User: The binder covers a surface of PAE1111, an uncharacterized protein from Pyrobaculum aerophilum, made of several loops and the helices beside them. What does this surface offer?

Target: MEFSVGGVEVVLMRGDITEVEADAIVNAANSYLEHGGGVAGAIVRKGGQVIQEESREWVRKHGPVPVGDVAVTSAGRLKAKYVIHAVGPRCGVEPIEKLAEAVKNALLKAEELGLVSIALPAISTGIFGCPYDAAAEQMATAIREVAPALRSIRRILVVLYGEEAYQKFLEVFKKHLPGGRL

Starting minibinder: NEQQEEQEYRRRLAIFRQYLPQAGTIRTVEDFMAFYRETARIVLETEEPFSEEEYQEFEELVREALGQGATFEDLVYIAFEYLMERLEQQLQQQ

The predicted pose of the binder on its target:
């Protein structure tokens, strides 16, 4: 499913984000960049331990990543130049608006790096406990608000692993983004 | 099949989430590691889900994160990531 937002192509797709080719792949990270499982675990398994090593060095140097913020590492063996580690909220703990903030900061970081494409997973929907529809609303809000300002980024891939996640994101993206097309 | 694996993953996630309120009562690394060992056996439905070496490596991570200002509540979420990774491995080997 494709959308056009401020001249930026937005593609909603089902797949494994670790197999996607994009200039940046976004990780659904925790503040300590300890990539134990879920999308984060898959990124380290597929991309290599260098991603975890650089993540630990980042936290050693700068401290934990604030909720709503990002950190950047190399992408190891992934088909990308960078991994952008985005820290979304834990639902019931931090405000849900931090999810949109994390996505905005990931898009702006990719723009700052001069990248053309970026792939995003569902943020905060694993152990952080945010419902798919709430996460999709926040992510759609972030894309709608930031995409008109993007000059370098021309393509945003939103990659959902499961069918339930994909259908929930599709339903929400159709409501919140300009006219979807196949 | 993938639908059965997803249902099992969701069931185990729900079990773990019942333990989240206990995170606020943990006061020591020793109590946290006891909590982790117990929840690992329950969530993974396995008597020995990790080796002693794996538990020791995780304890080192716990102590380092606490030095960085983590709370035990923060660490419970990180612990669960490792549990769910092991679960994914178990389900793929069936």

Advisor: The target's Gly36, Gly37 and Gly38 expose backbone for hydrogen bonding, near the polar Asn30. Tyr32, Ile127 and Phe128 offer nonpolar surface, while Arg45 and Arg90 offer positive charge. The binder engages mainly through its fourth helix. All structures and changes in binding described here are computed, not measured.

User: Binder Glu81, in helix 4, hydrogen-bonds to the target's Asn30 and Gly36 backbone and touches Ile127. What does glutamate 81 to isoleucine do to complex formation?

Advisor: Complex formation is predicted to be strongly disfavoured. Ile81 rests against target Asn30 and Gly36 without either hydrogen bond, and binder Asp74 loses target Tyr32. A branched hydrocarbon probably suits this polar site poorly.

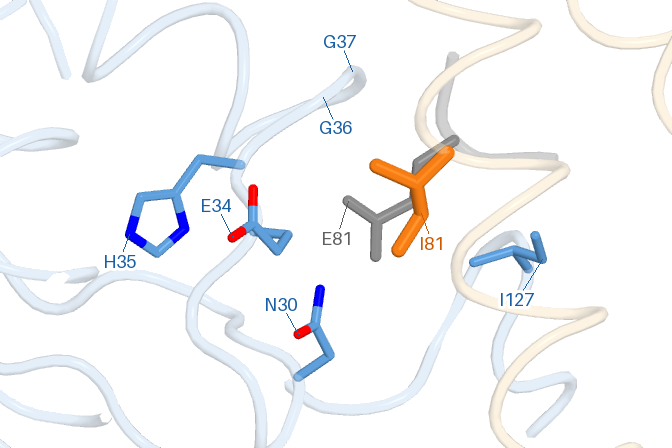
Glutamate 81 to isoleucine, with the old side chain gray, the new one orange, and target residues including Asn30 and Gly36 blue. Here and below, any dashes link polar atoms that lie close in one sampled model; the text counts only contacts that most of the models share.

User: Does glutamate 81 to glycine, removing that same side chain, leave affinity intact?

Advisor: No, predicted affinity actually increases, making this the best design so far. Gly81 forms a backbone-to-backbone hydrogen bond with target Gly37. Removing a partly buried charge may help, provided nothing ill-fitting replaces it.

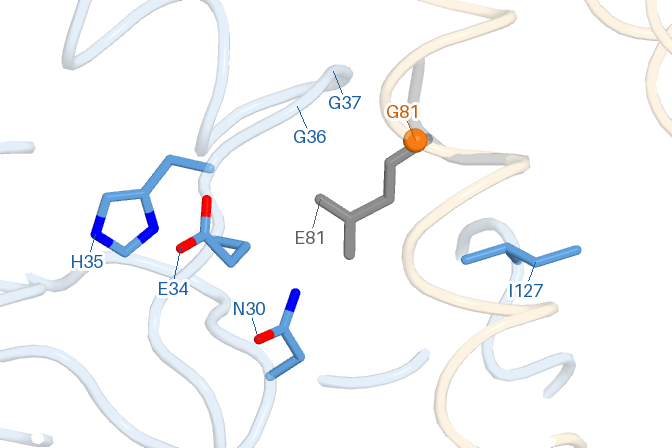
Glutamate 81 to glycine, near target Asn30, Gly36 and Gly37.

User: Binder Asp74 touches target Tyr32 and pairs with Arg90, while binder Phe80 lies by target Ile127. How do aspartate 74 to tryptophan and phenylalanine 80 to methionine alter recognition?

Advisor: Predicted recognition worsens greatly, with no reliable binding arrangement. Trading a salt bridge for a bulky ring could be responsible, but the two edits cannot be separated.

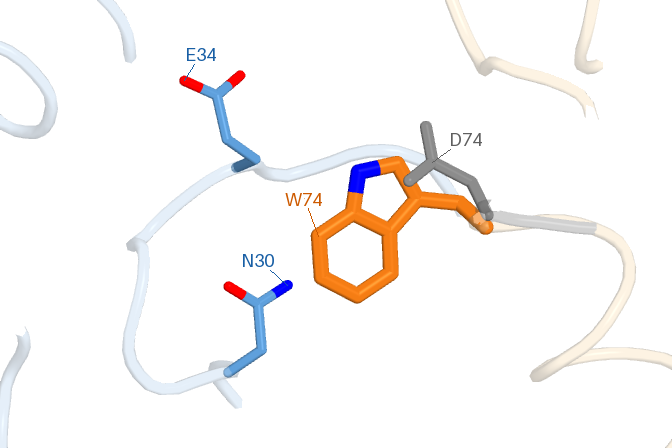
Aspartate 74 to tryptophan near target Asn30 and Glu34, with the old binder overlaid on the new pose.

User: In the best design so far, Arg10 in helix 1 forms a salt bridge with target Glu164. How does arginine 10 to glutamate affect complex formation?

Advisor: It is predicted to be essentially unaffected, so the edit is dropped. Glu10 has no lasting partner, while binder Glu88 gains a salt bridge to target Arg45. The original pairing seems dispensable.

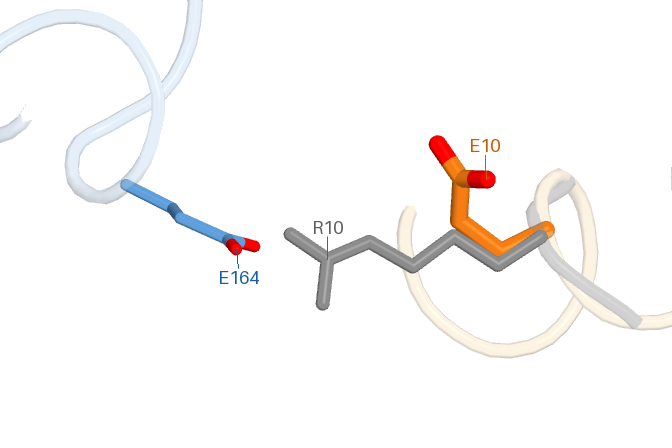
Arginine 10 to glutamate, with target Glu164.

User: Binder Leu13 grazes target Gly126 and Ile127, and Gly81 bonds to the target's Gly37 backbone. Do leucine 13 to tyrosine and glycine 81 to leucine leave affinity intact?

Advisor: No, predicted affinity drops sharply, and the binder's placement becomes uncertain. Leucine may share isoleucine's mismatch with the polar site, although the tyrosine could also contribute.

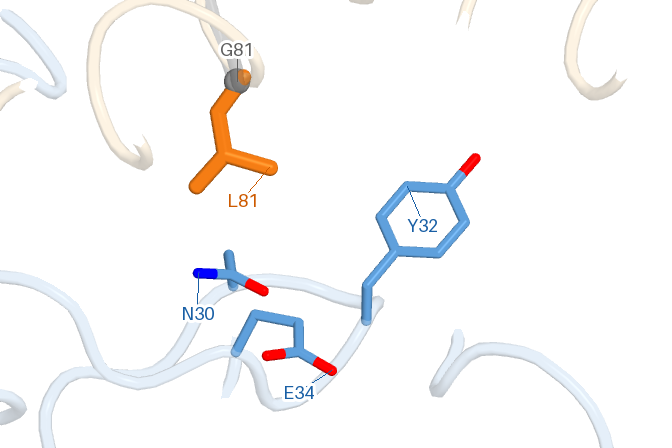
Glycine 81 to leucine near target Asn30, Tyr32 and Glu34, with the old binder overlaid on the new pose.

User: How does glycine 81 to histidine alone, at that same backbone contact, alter recognition?

Advisor: Recognition is predicted to worsen greatly, leaving no dependable pose to inspect. A rigid ring may not fit so close to the target's loop.

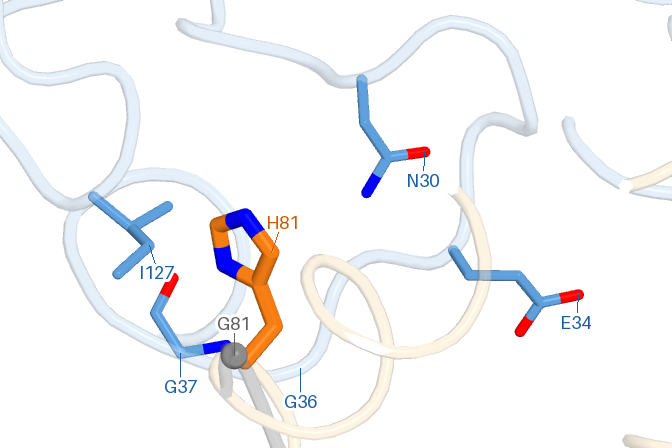
Glycine 81 to histidine, near target Asn30, Gly36 and Gly37.

User: Returning to the binder's salt bridge with target Glu164, what does arginine 10 to glutamine do to complex formation?

Advisor: Complex formation is predicted to be slightly favoured, and this becomes the best design so far. Gln10 only brushes target Tyr132. Binder Glu85 and Glu88 gain hydrogen bonds to the target's glycine loop, and Glu88 pairs with Arg45, while binder Arg17 loses its bond to target Ile127. Any benefit may be indirect.

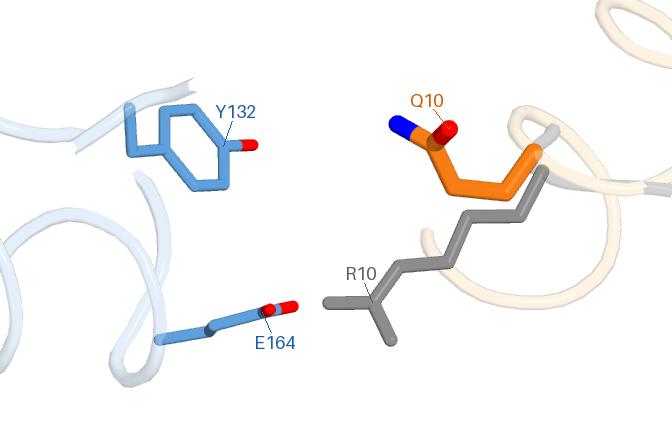
Arginine 10 to glutamine, with target Tyr132 and Glu164.

User: Binder Arg12, in helix 1, has no stable target contact, and Gly81 still bonds to target Gly37. Do arginine 12 to phenylalanine and glycine 81 to glutamine leave affinity intact?

Advisor: No, predicted affinity increases, and both edits join the best design so far. Phe12 lies against target Ile127. Gln81 keeps the backbone bond, hydrogen-bonds to target Asn30 and touches Gly36 and Ile127. A flexible amide plausibly supplies glutamate's polarity without its charge, but neither edit can be credited alone.

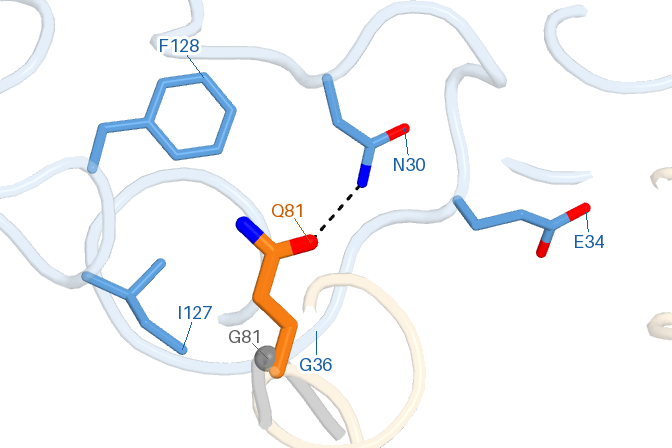
Glycine 81 to glutamine, near target Asn30, Gly36 and Ile127.

User: In helix 4, Met84 touches target Gly37, and Gln92 has no regular partner. How do methionine 84 to glutamine and glutamine 92 to glutamate alter recognition?

Advisor: Predicted recognition is about unchanged, and neither is kept. Gln84 bonds to the target's Gly38 backbone and Glu92 pairs with Arg45, but binder Glu85 loses its bond to target Gly37. Gains and losses may cancel.

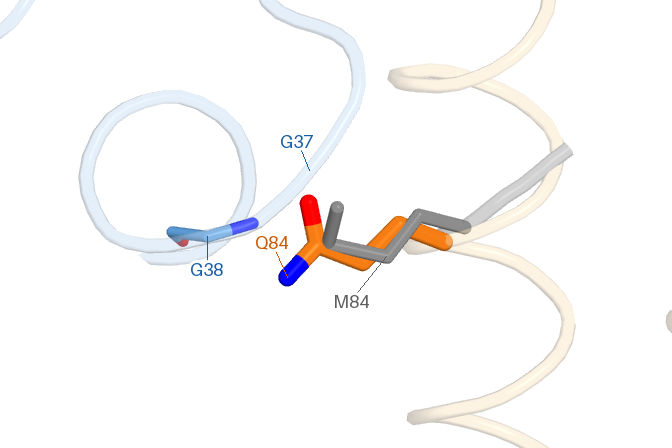
Methionine 84 to glutamine, beside target Gly37 and Gly38.

User: Binder Gln68, in helix 3, rests on target Pro64. What does glutamine 68 to tyrosine do to complex formation?

Advisor: It is predicted to make little difference, so Gln68 stays. The ring also reaches target Val59, but hydrogen bonds elsewhere are both gained and lost. Extra packing here seems to add little.

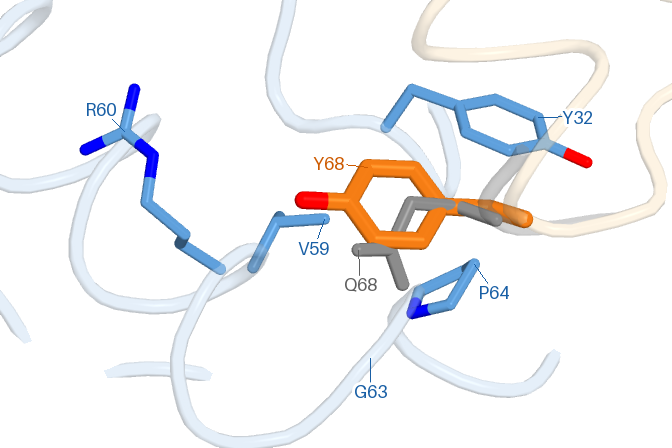
Glutamine 68 to tyrosine, near target Val59 and Pro64.

User: Binder Tyr77, in helix 4, lies against target Arg90 and Phe128. Does tyrosine 77 to aspartate, together with glutamine 68 to tyrosine, leave affinity intact?

Advisor: No, predicted affinity falls steeply, and no trustworthy pose emerges. Since Tyr68 alone is tolerated, Asp77 is the likely cause: a small charged group cannot reproduce aromatic packing.

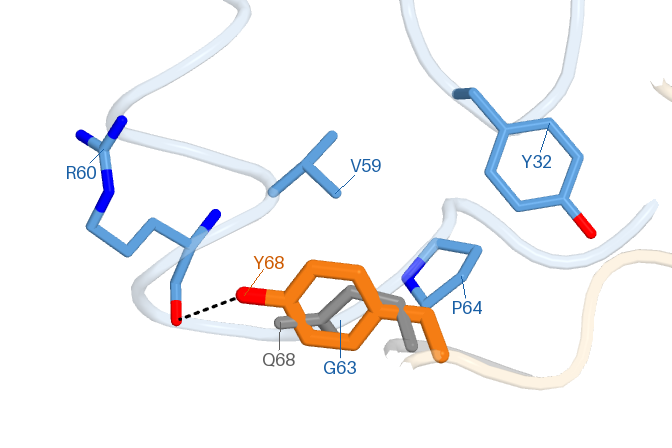
Glutamine 68 to tyrosine, with target Tyr32, Val59 and Pro64.

User: How does combining glutamine 68 to tyrosine with methionine 84 to glutamine, at the contacts with target Pro64 and Gly37, alter recognition?

Advisor: Modelled recognition stays much the same, and the pair is set aside. Tyr68 again reaches target Val59, while Gln84 only skims Gly37, Gly38 and Ile127. Both positions appear tolerant.

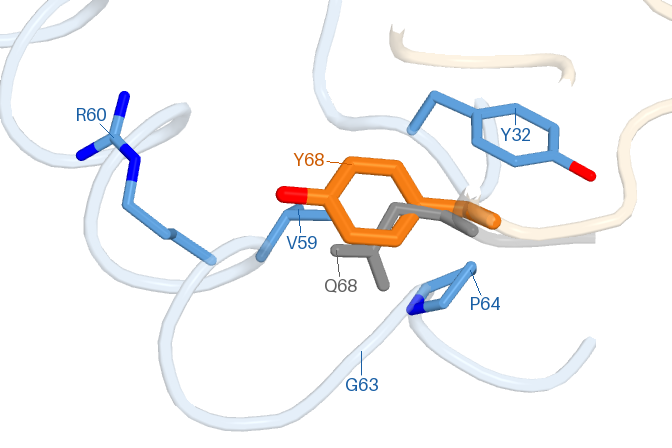
Glutamine 68 to tyrosine, with target Val59, Arg60 and Pro64.

User: Ala70, in a binder loop, touches target Tyr32 and bonds to it through its own backbone. Binder Phe80 grazes target Ile127. What do alanine 70 to isoleucine and phenylalanine 80 to isoleucine do to complex formation?

Advisor: Complex formation is predicted to be strongly disfavoured, with no settled placement. Ile70 might crowd Tyr32, or Ile80 might disturb the binder's fold, but no contacts are available to decide.

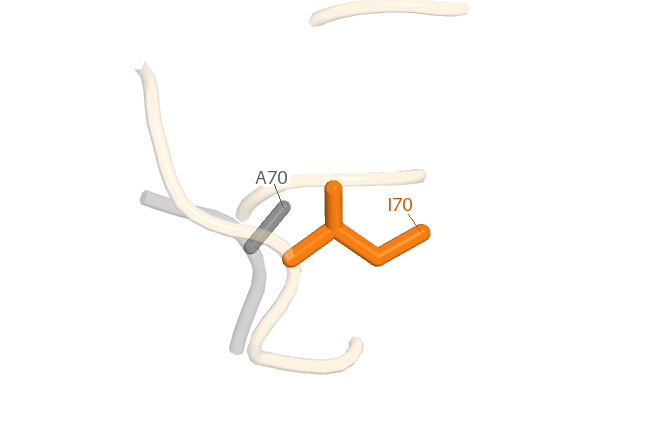
Alanine 70 to isoleucine, with the old binder overlaid on the new pose.

User: Binder Glu85 touches target Gly36, bonds to the Gly37 backbone and pairs with Arg45, while Met84 rests on that same Gly37. Do methionine 84 to glutamine and glutamate 85 to serine leave affinity intact?

Advisor: Yes, predicted affinity is intact, though neither edit is kept. Gln84 still touches Gly37, and Ser85 bonds to the Gly36 backbone. Binder Glu88 still pairs with Arg45, perhaps making the lost salt bridge redundant.

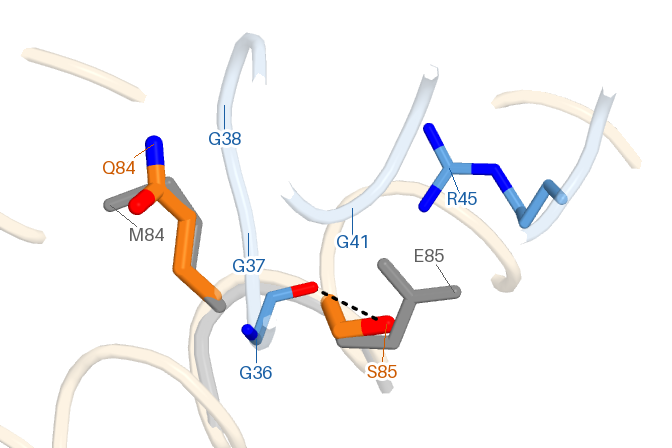
Methionine 84 to glutamine and glutamate 85 to serine, near target Gly36, Gly37 and Arg45.

User: Binder Tyr82 hydrogen-bonds to target Glu34 and Arg56 and lies along Glu34, His35 and Gly36. How does tyrosine 82 to phenylalanine alter recognition?

Advisor: Predicted recognition is essentially unchanged, so Tyr82 stays. Phe82 retains only the packing against Glu34. The hydroxyl's bonds may barely repay the cost of shedding water.

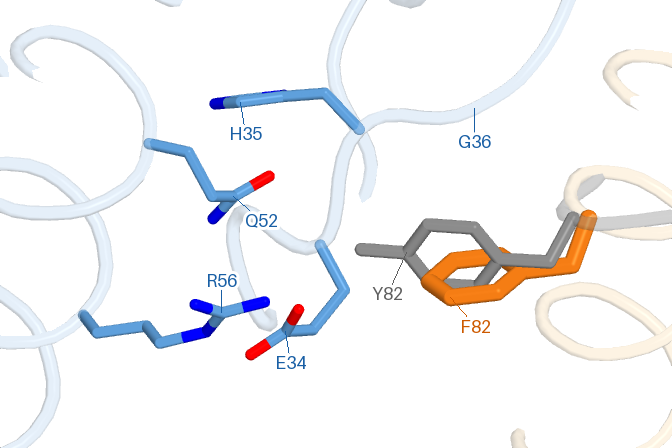
Tyrosine 82 to phenylalanine, near target Glu34, His35 and Arg56.

User: Which design is best overall?

Advisor: The one carrying arginine 10 to glutamine, arginine 12 to phenylalanine and glutamate 81 to glutamine. It is predicted to bind far better than the start.

Final design: NEQQEEQEYQRFLAIFRQYLPQAGTIRTVEDFMAFYRETARIVLETEEPFSEEEYQEFEELVREALGQGATFEDLVYIAFQYLMERLEQQLQQQ

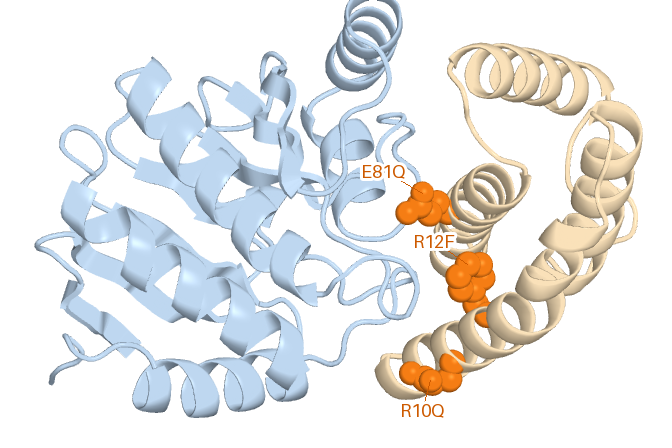
The final complex, with the target pale blue, the binder pale orange and side chains that differ from the start as orange spheres.

User: What does this target want from a binder?

Advisor: The predictions favour a helix running close along the target's glycine loop. Binder position 81 is sensitive: glycine is favoured over glutamate, and glutamine does better still when accompanied by Phe12 against target Ile127. Isoleucine, histidine and possibly leucine are best avoided at 81.

They also favour an aromatic residue at binder position 77, against target Arg90 and Phe128. Keeping the small Ala70 and acidic Asp74 beside target Tyr32, along with Phe80, looks prudent, though that evidence comes from paired edits. Neutral glutamine is slightly preferred at position 10. Binder positions 68, 82, 84, 85 and 92 tolerate the substitutions tried, and new contacts there bring no clear predicted gain.